# Tuning a helical minibinder against an ASCH domain protein

The starting design was a 74-residue helical minibinder, and its target was an ASCH domain-containing protein from Hyphomicrobiales. Every structure and effect described here was computed, not measured.

Target: MPDECDAIISIRPNFADAILNGTKTIELRRRIPQIANGSRLWIYATRPTAAVVGVVTITDVDRAHPSEIWQRHKYEVGLDHASFKEYFHGAQEAVAISLEAAERVEPISMSKLRKIRDRFHPPQVLVRLTDSEARALQKLAKR

Starting design: NLFDENEALFADGVYTPELDRILDVLIFRYKDRAAASGSERLQRDFREVVRLFKRFAEEGDKEAFRRLIRILRQ

The predicted pose of the binder on its target:
């Protein structure tokens, strides 16, 4: 069983806002690295926001055929059925990441993120943080 | 309106495929309204809509259904 960790995930601004206001409690991916329940996801909202804007806690990772994922989570995924079908067109598996405890933070810019991890770039999927990086990010979020 | 057109289904309060399809339309309409509004109250109410729907669909909880419908009618 992998240990709980902190990670950064890139999400478009409108979906990030839906997560942080609680109308989207499921994040969808075709694939993700293995990550334990209880892990924290720092939400990097992509351009034009280009900053970490909040943090959530993973409660479950559901892997199933896209049609089963839709049936189980459709009201929580934050997109309509047509967009869902387009995203998973031809896919045999979808990953639904259940999120709770969404908390907004003052935006943490790329320049501040690079002080935590040199040459930091927004992840294409998800990037794990070391314990020291996670502690540093948490201190920035509390300010 | 869907409430008037399906009055007997809503009065029965029994989770059926027919009622599920109607609730699907209503819940997605509510979601779109909550997302577009920026209203914290509507966003909280939408989270409650989803929670009550799950209790109704999974357990047949008629009180959850009654509360769900009250919110959706607003």

The binder lay with helices 2 and 3 against the target. From helix 2, D24, I27 and F28 gathered around target Y75, with D24 also pairing with target K74. From helix 3, Q43, F46 and R47 covered target N21, G22 and T23, while V50, F53 and K54 met target Y75 and E76. Each mutant was built from, and compared with, the current lead, initially this design.

## 1. L23W + F28Q + F46A

L23 had grazed target Y75, F28 had rested against target W70, K74 and Y75, and F46 had touched target T23. The mutant was predicted to diminish binding sharply and could not be placed reliably. Removing two aromatic rings may have stripped away too much nonpolar surface, though the bulky tryptophan could also have interfered.

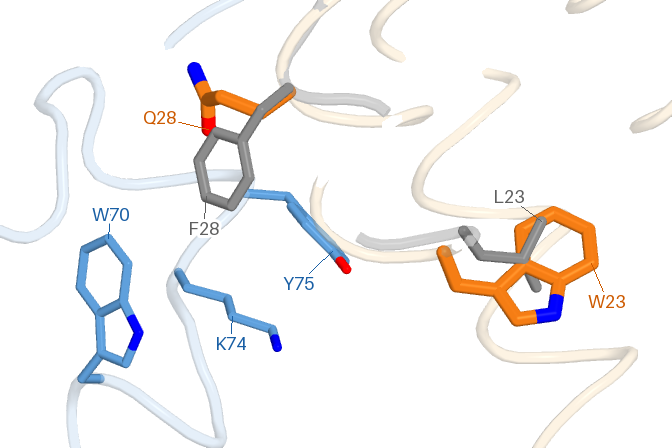
F28Q and L23W overlaid on the earlier pose, with old side chains in gray, new ones in orange and target W70, K74 and Y75 in blue. Throughout, dashed lines are the polar contacts of just the one model drawn; some don't hold up in repeat predictions, and the text doesn't count them.

## 2. D24E + I27E

D24 had formed a salt bridge with target K74 and a hydrogen bond to target Y75, whose side I27 also touched. Predicted binding fell steeply, leaving no dependable pose. Glutamate at 27 probably put a charge where the tyrosine needed nonpolar company, and the longer acid at 24 may have overshot its partners.

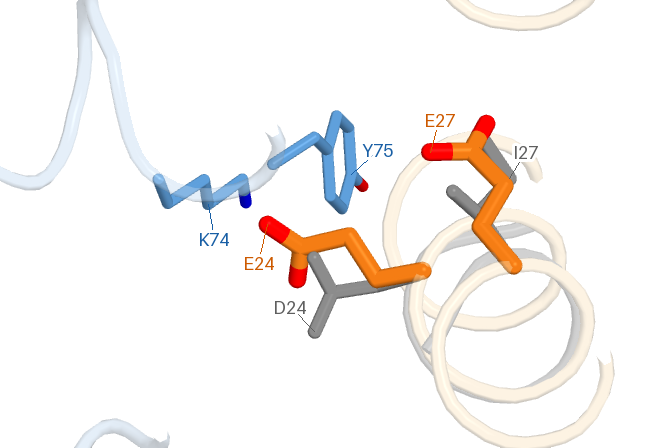
D24E and I27E overlaid on the earlier pose, beside target K74 and Y75.

## 3. R47Y

R47 had hydrogen-bonded to the backbone of target N21 and lain against target G22. Tyrosine was predicted to diminish binding, and the binder's placement became uncertain. A stiff ring presumably could not copy arginine's flexible reach to the backbone.

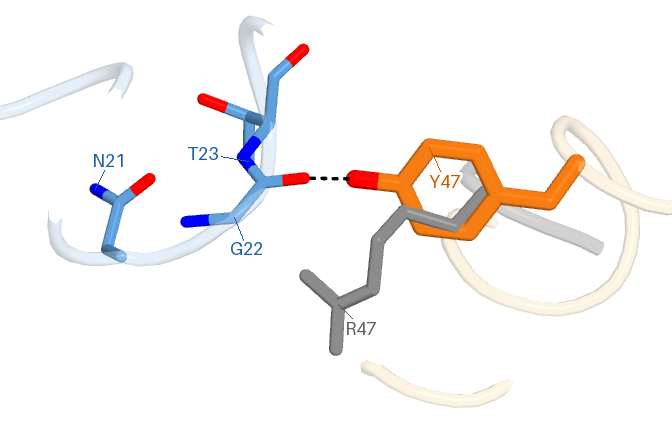
R47Y near target N21, G22 and T23.

## 4. K31R

K31, on helix 2, had only brushed target Y75. Arginine was predicted to boost binding, and this mutant became the current lead. R31 made light contact with target K74, Y75, G78, L79 and D80. Its broad guanidinium group may have covered this loop better than lysine's small tip, although no salt bridge appeared.

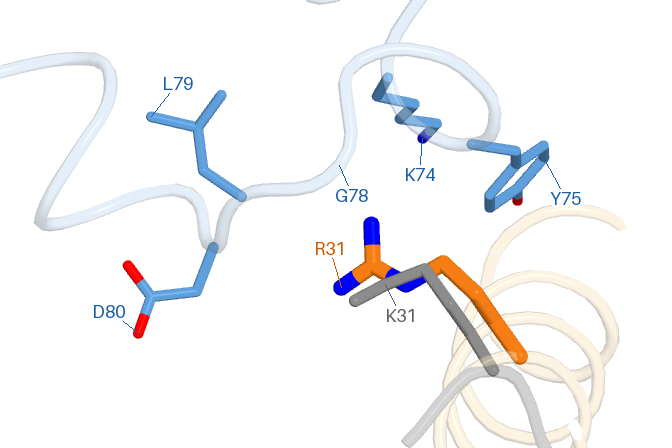
K31R with target K74, Y75, G78, L79 and D80.

## 5. R47E

This replacement reversed the charge of the arginine that bonded to target N21's backbone. It was predicted to diminish binding severely, and no trustworthy pose emerged. Glutamate cannot donate a hydrogen bond to a backbone carbonyl, a likely part of the problem.

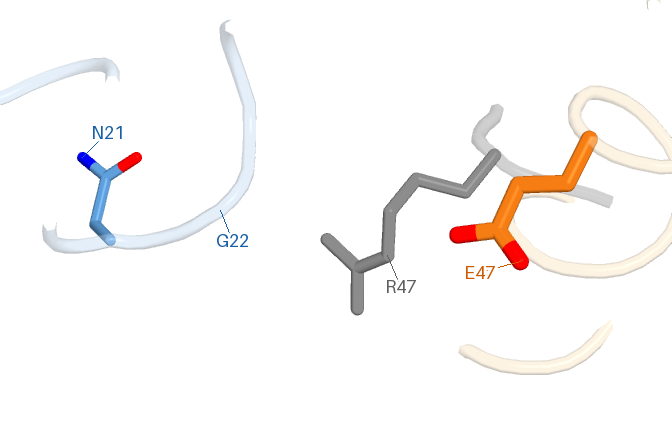
R47E beside target N21 and G22.

## 6. D20E + F53Y

D20 had lacked a steady partner, while F53 had leaned on target Y75. Together the replacements gave a predicted boost in binding and were carried forward. E20 hydrogen-bonded to target Q71 and formed a salt bridge with target K74, while Y53 stayed against target Y75 and F46 lost a contact with it. Glutamate's extra reach is a plausible explanation, but neither replacement was tested alone.

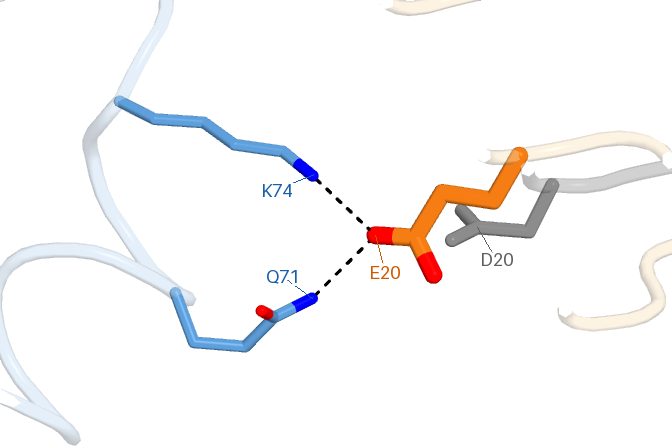
D20E with target Q71 and K74.

## 7. F28Y + K54S

F28 had spanned target W70, K74 and Y75, and K54 had formed a salt bridge with target E76. The pair was predicted to diminish binding greatly. Y28 retained only target Y75, S54 had no steady partner, and R47 lost its hold on target N21 and G22. F46 regained target Y75, but that apparently could not offset losses across both helices.

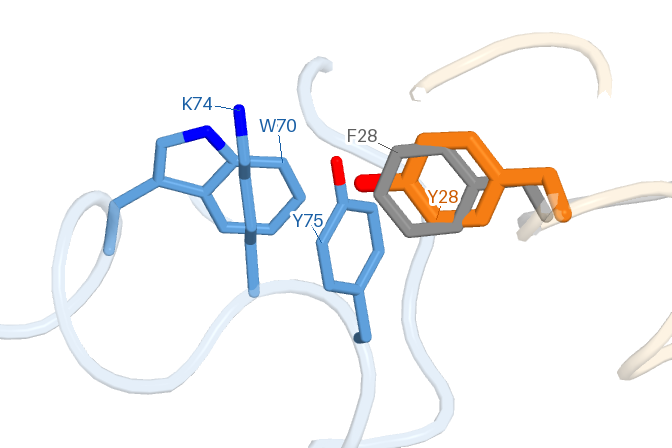
F28Y near target W70, K74 and Y75.

## 8. F28R + R47Q

Here the phenylalanine beside target W70 and the arginine bonded to target N21 were both replaced. A large drop in binding was predicted. R28 kept only target Y75, and Q47 bonded to the backbone of target G22 instead. E20 lost its bond to target Q71 and Q43 left target T23, while F46 gained target Y75, suggesting that the interface had shifted.

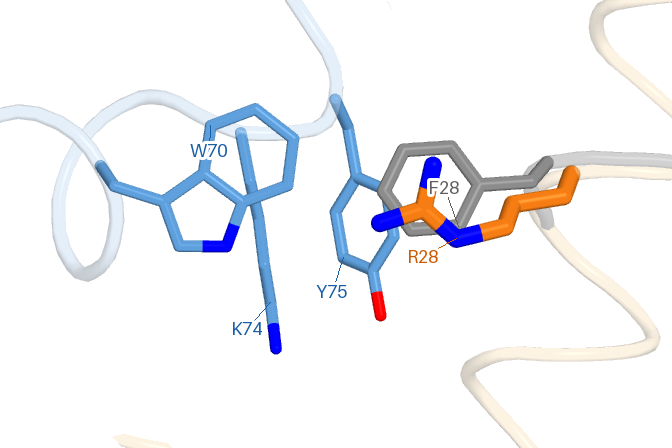
F28R near target W70, K74 and Y75.

## 9. A35N + F46T

In the current lead, A35 and F46 both touched target T23. The mutant was predicted to diminish binding markedly, with no reliable docking position. Two polar side chains may have spoiled a snug nonpolar seat for the threonine.

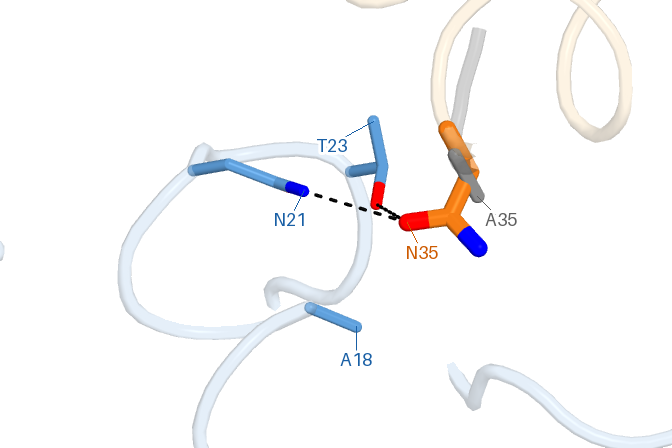
A35N beside target A18, N21 and T23.

## 10. I71L

I71 sat on helix 4 without steady target contact. Leucine left predicted binding essentially unchanged and was not kept. It also stayed clear of the target, as expected for a conservative swap outside the interface, although F46 picked up target Y75.

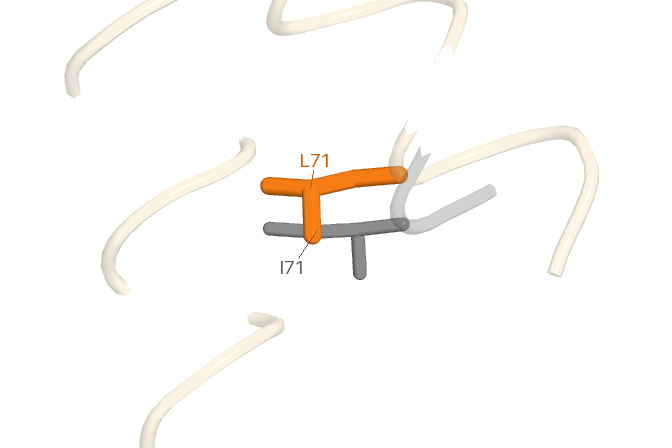
I71L, with no target residue close enough to draw.

## 11. E20F + A35K + F46Y

E20 had engaged target Q71 and K74, while A35 and F46 had flanked target T23. Modelled binding was greatly diminished. F20 found no steady partner and K35 only skimmed target T23, whereas Y46 kept that contact and added a hydrogen bond to target Y75's backbone. The losses at 20 and 35 may have outweighed the new bond.

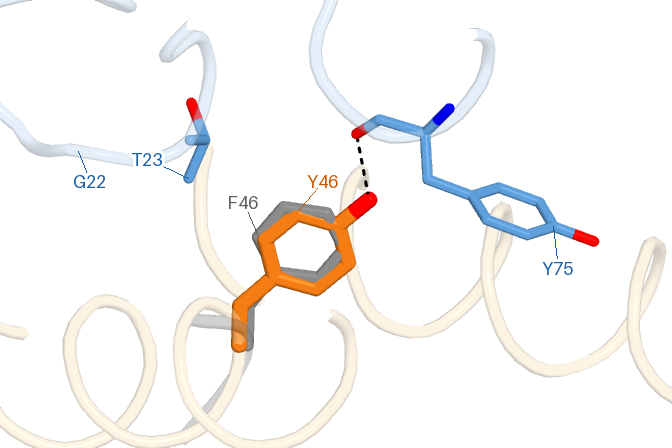
F46Y with target G22, T23 and Y75.

## 12. R31K + Q43R + V50L

R31 had lightly touched target T23 and the stretch around G78, Q43 had lain against target N21 and T23, and V50 had met target E76. The combination was predicted to diminish binding heavily, and the pose became unreliable. Restoring lysine undid an earlier gain, and the larger residues at 43 and 50 may have added crowding.

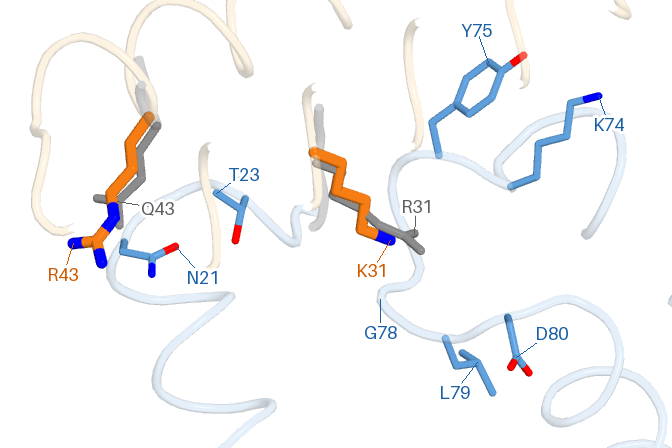
R31K and Q43R near target N21, T23, K74, Y75, G78, L79 and D80.

## 13. D24G + R47L

D24 had held target K74 and Y75, and R47 had bonded to target N21. Predicted binding dropped a long way. G24 merely grazed target Y75, and L47 brushed target G22 and T25. E20 moved its hydrogen bond from target Q71 to Y75, and Q43 lost target T23. Removing a polar anchor from each helix probably loosened the fit.

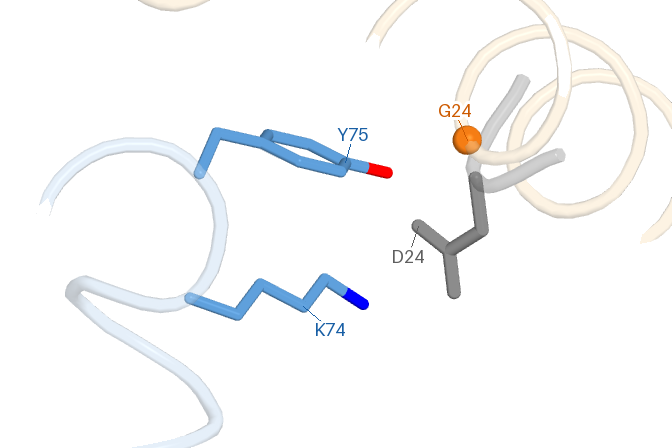
D24G beside target K74 and Y75.

## 14. F28L + A35K

F28 had contacted target W70, K74 and Y75, and A35 had sat against target T23. These replacements were predicted to diminish binding substantially. L28 reached only target Y75, which F46 also gained, and K35 made glancing contact with target A18, N21 and T23. Like tyrosine and arginine before it, leucine missed target W70 and K74, hinting that phenylalanine's shape mattered.

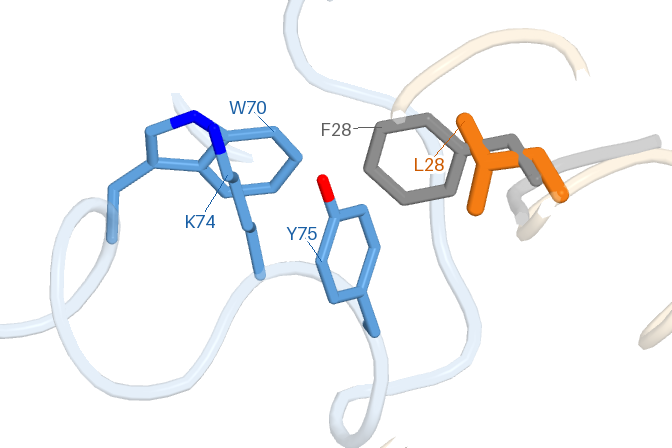
F28L near target W70, K74 and Y75.

## 15. I27M + A35L

I27 had touched target Y75, and A35 target T23. The mutant was predicted to diminish binding, though less drastically than the previous one. M27 and L35 kept the same partners, so the contacts did not explain the decline. A subtler mismatch in shape was possible.

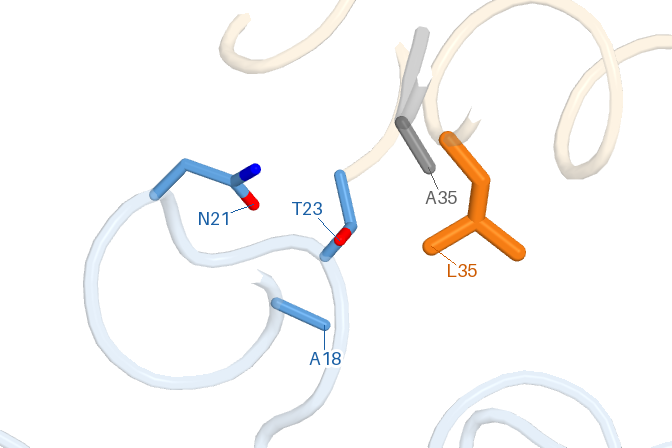
A35L beside target A18, N21 and T23.

## 16. D12Q + G13P + I22V

D12 and G13 lay in a binder loop and I22 in helix 2, all without steady target contacts. The trio was predicted to boost binding and became the current lead. None of the new residues engaged the target either, so contacts offered no explanation. Proline might have stiffened the loop, but its contribution was not isolated.

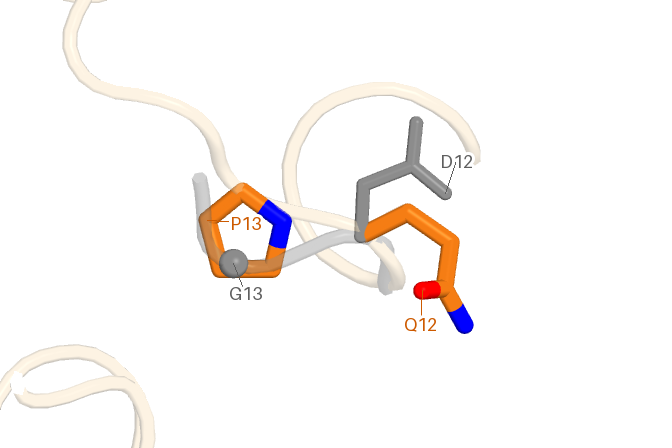
D12Q and G13P, with no target residue close enough to draw.

## 17. D24W + A35Q

D24 had supplied polar bonds to target K74 and Y75, while A35 had nestled against target T23. The prediction was for much diminished binding, with no settled pose. Tryptophan could not preserve the salt bridge, and both larger side chains may have been hard to accommodate.

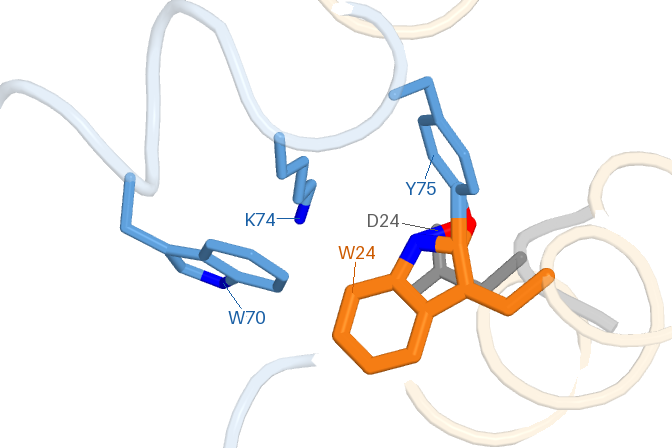
D24W near target W70, K74 and Y75.

## 18. Y15F + L23N + I27N

Y15, in a binder loop, had brushed target Q71, while L23 had grazed target Y75 and I27 had pressed against it. This mutant was predicted to diminish binding strongly and could not be positioned with confidence. The asparagines probably eroded the nonpolar surface around target Y75, and may also have destabilized helix 2.

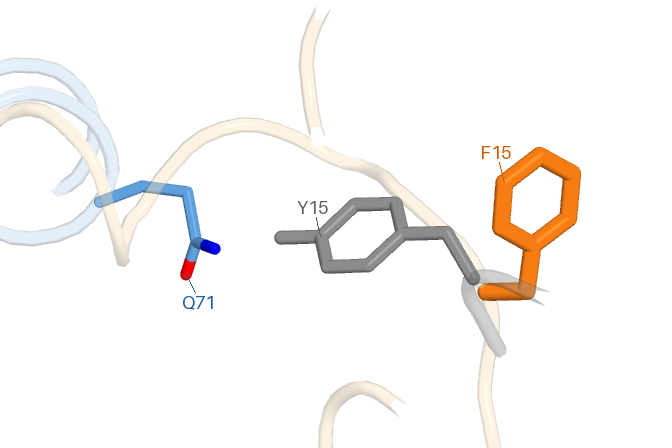
Y15F overlaid on the earlier pose, near target Q71.

## 19. D45N

D45, on helix 3, had no steady target partner. Asparagine made little difference to predicted binding and was not retained. It made no steady contact either, suggesting that this charge mattered little to the interface.

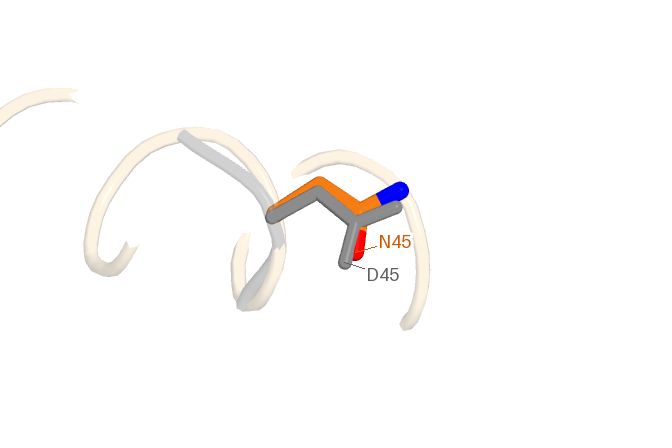
D45N, with no target residue close enough to draw.

## What this target wants

The best design was mutant 16, carrying D12Q + G13P + D20E + I22V + K31R + F53Y. Its interface was modelled with confidence, and its predicted binding was far better than the starting design's.

Final design: NLFDENEALFAQPVYTPELERVLDVLIFRYRDRAAASGSERLQRDFREVVRLYKRFAEEGDKEAFRRLIRILRQ

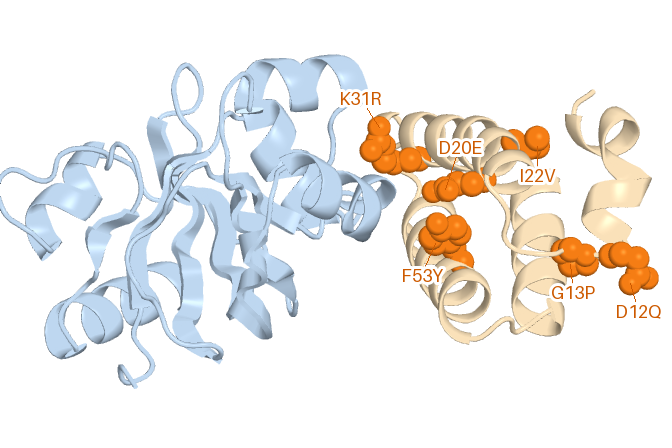
The final complex, with the target in pale blue, the binder in pale orange and side chains that differ from the start as orange spheres.

The predictions favored surrounding target Y75 with nonpolar and aromatic side chains: binder I27, F28, F46 and Y53, with F28 also reaching target W70 and K74. Beside these, they favored acids at binder positions 20 and 24, pairing with target K74 and hydrogen-bonding to target Q71 and Y75, respectively.

Arginine was preferred at binder position 47, for the backbone of target N21, and at 31, against target G78. These were the only interface preferences shown by single replacements; the others rest on combined changes. The favored design also kept small A35 alongside Q43 and F46 at target T23, and V50 and K54 at target E76.

The predictions argued against making positions 27 or 28 polar, enlarging A35, removing the acids or replacing R47. Keeping a residue's broad chemical class was not always enough, as mutants with M27, L28 or Y28 also lost predicted binding.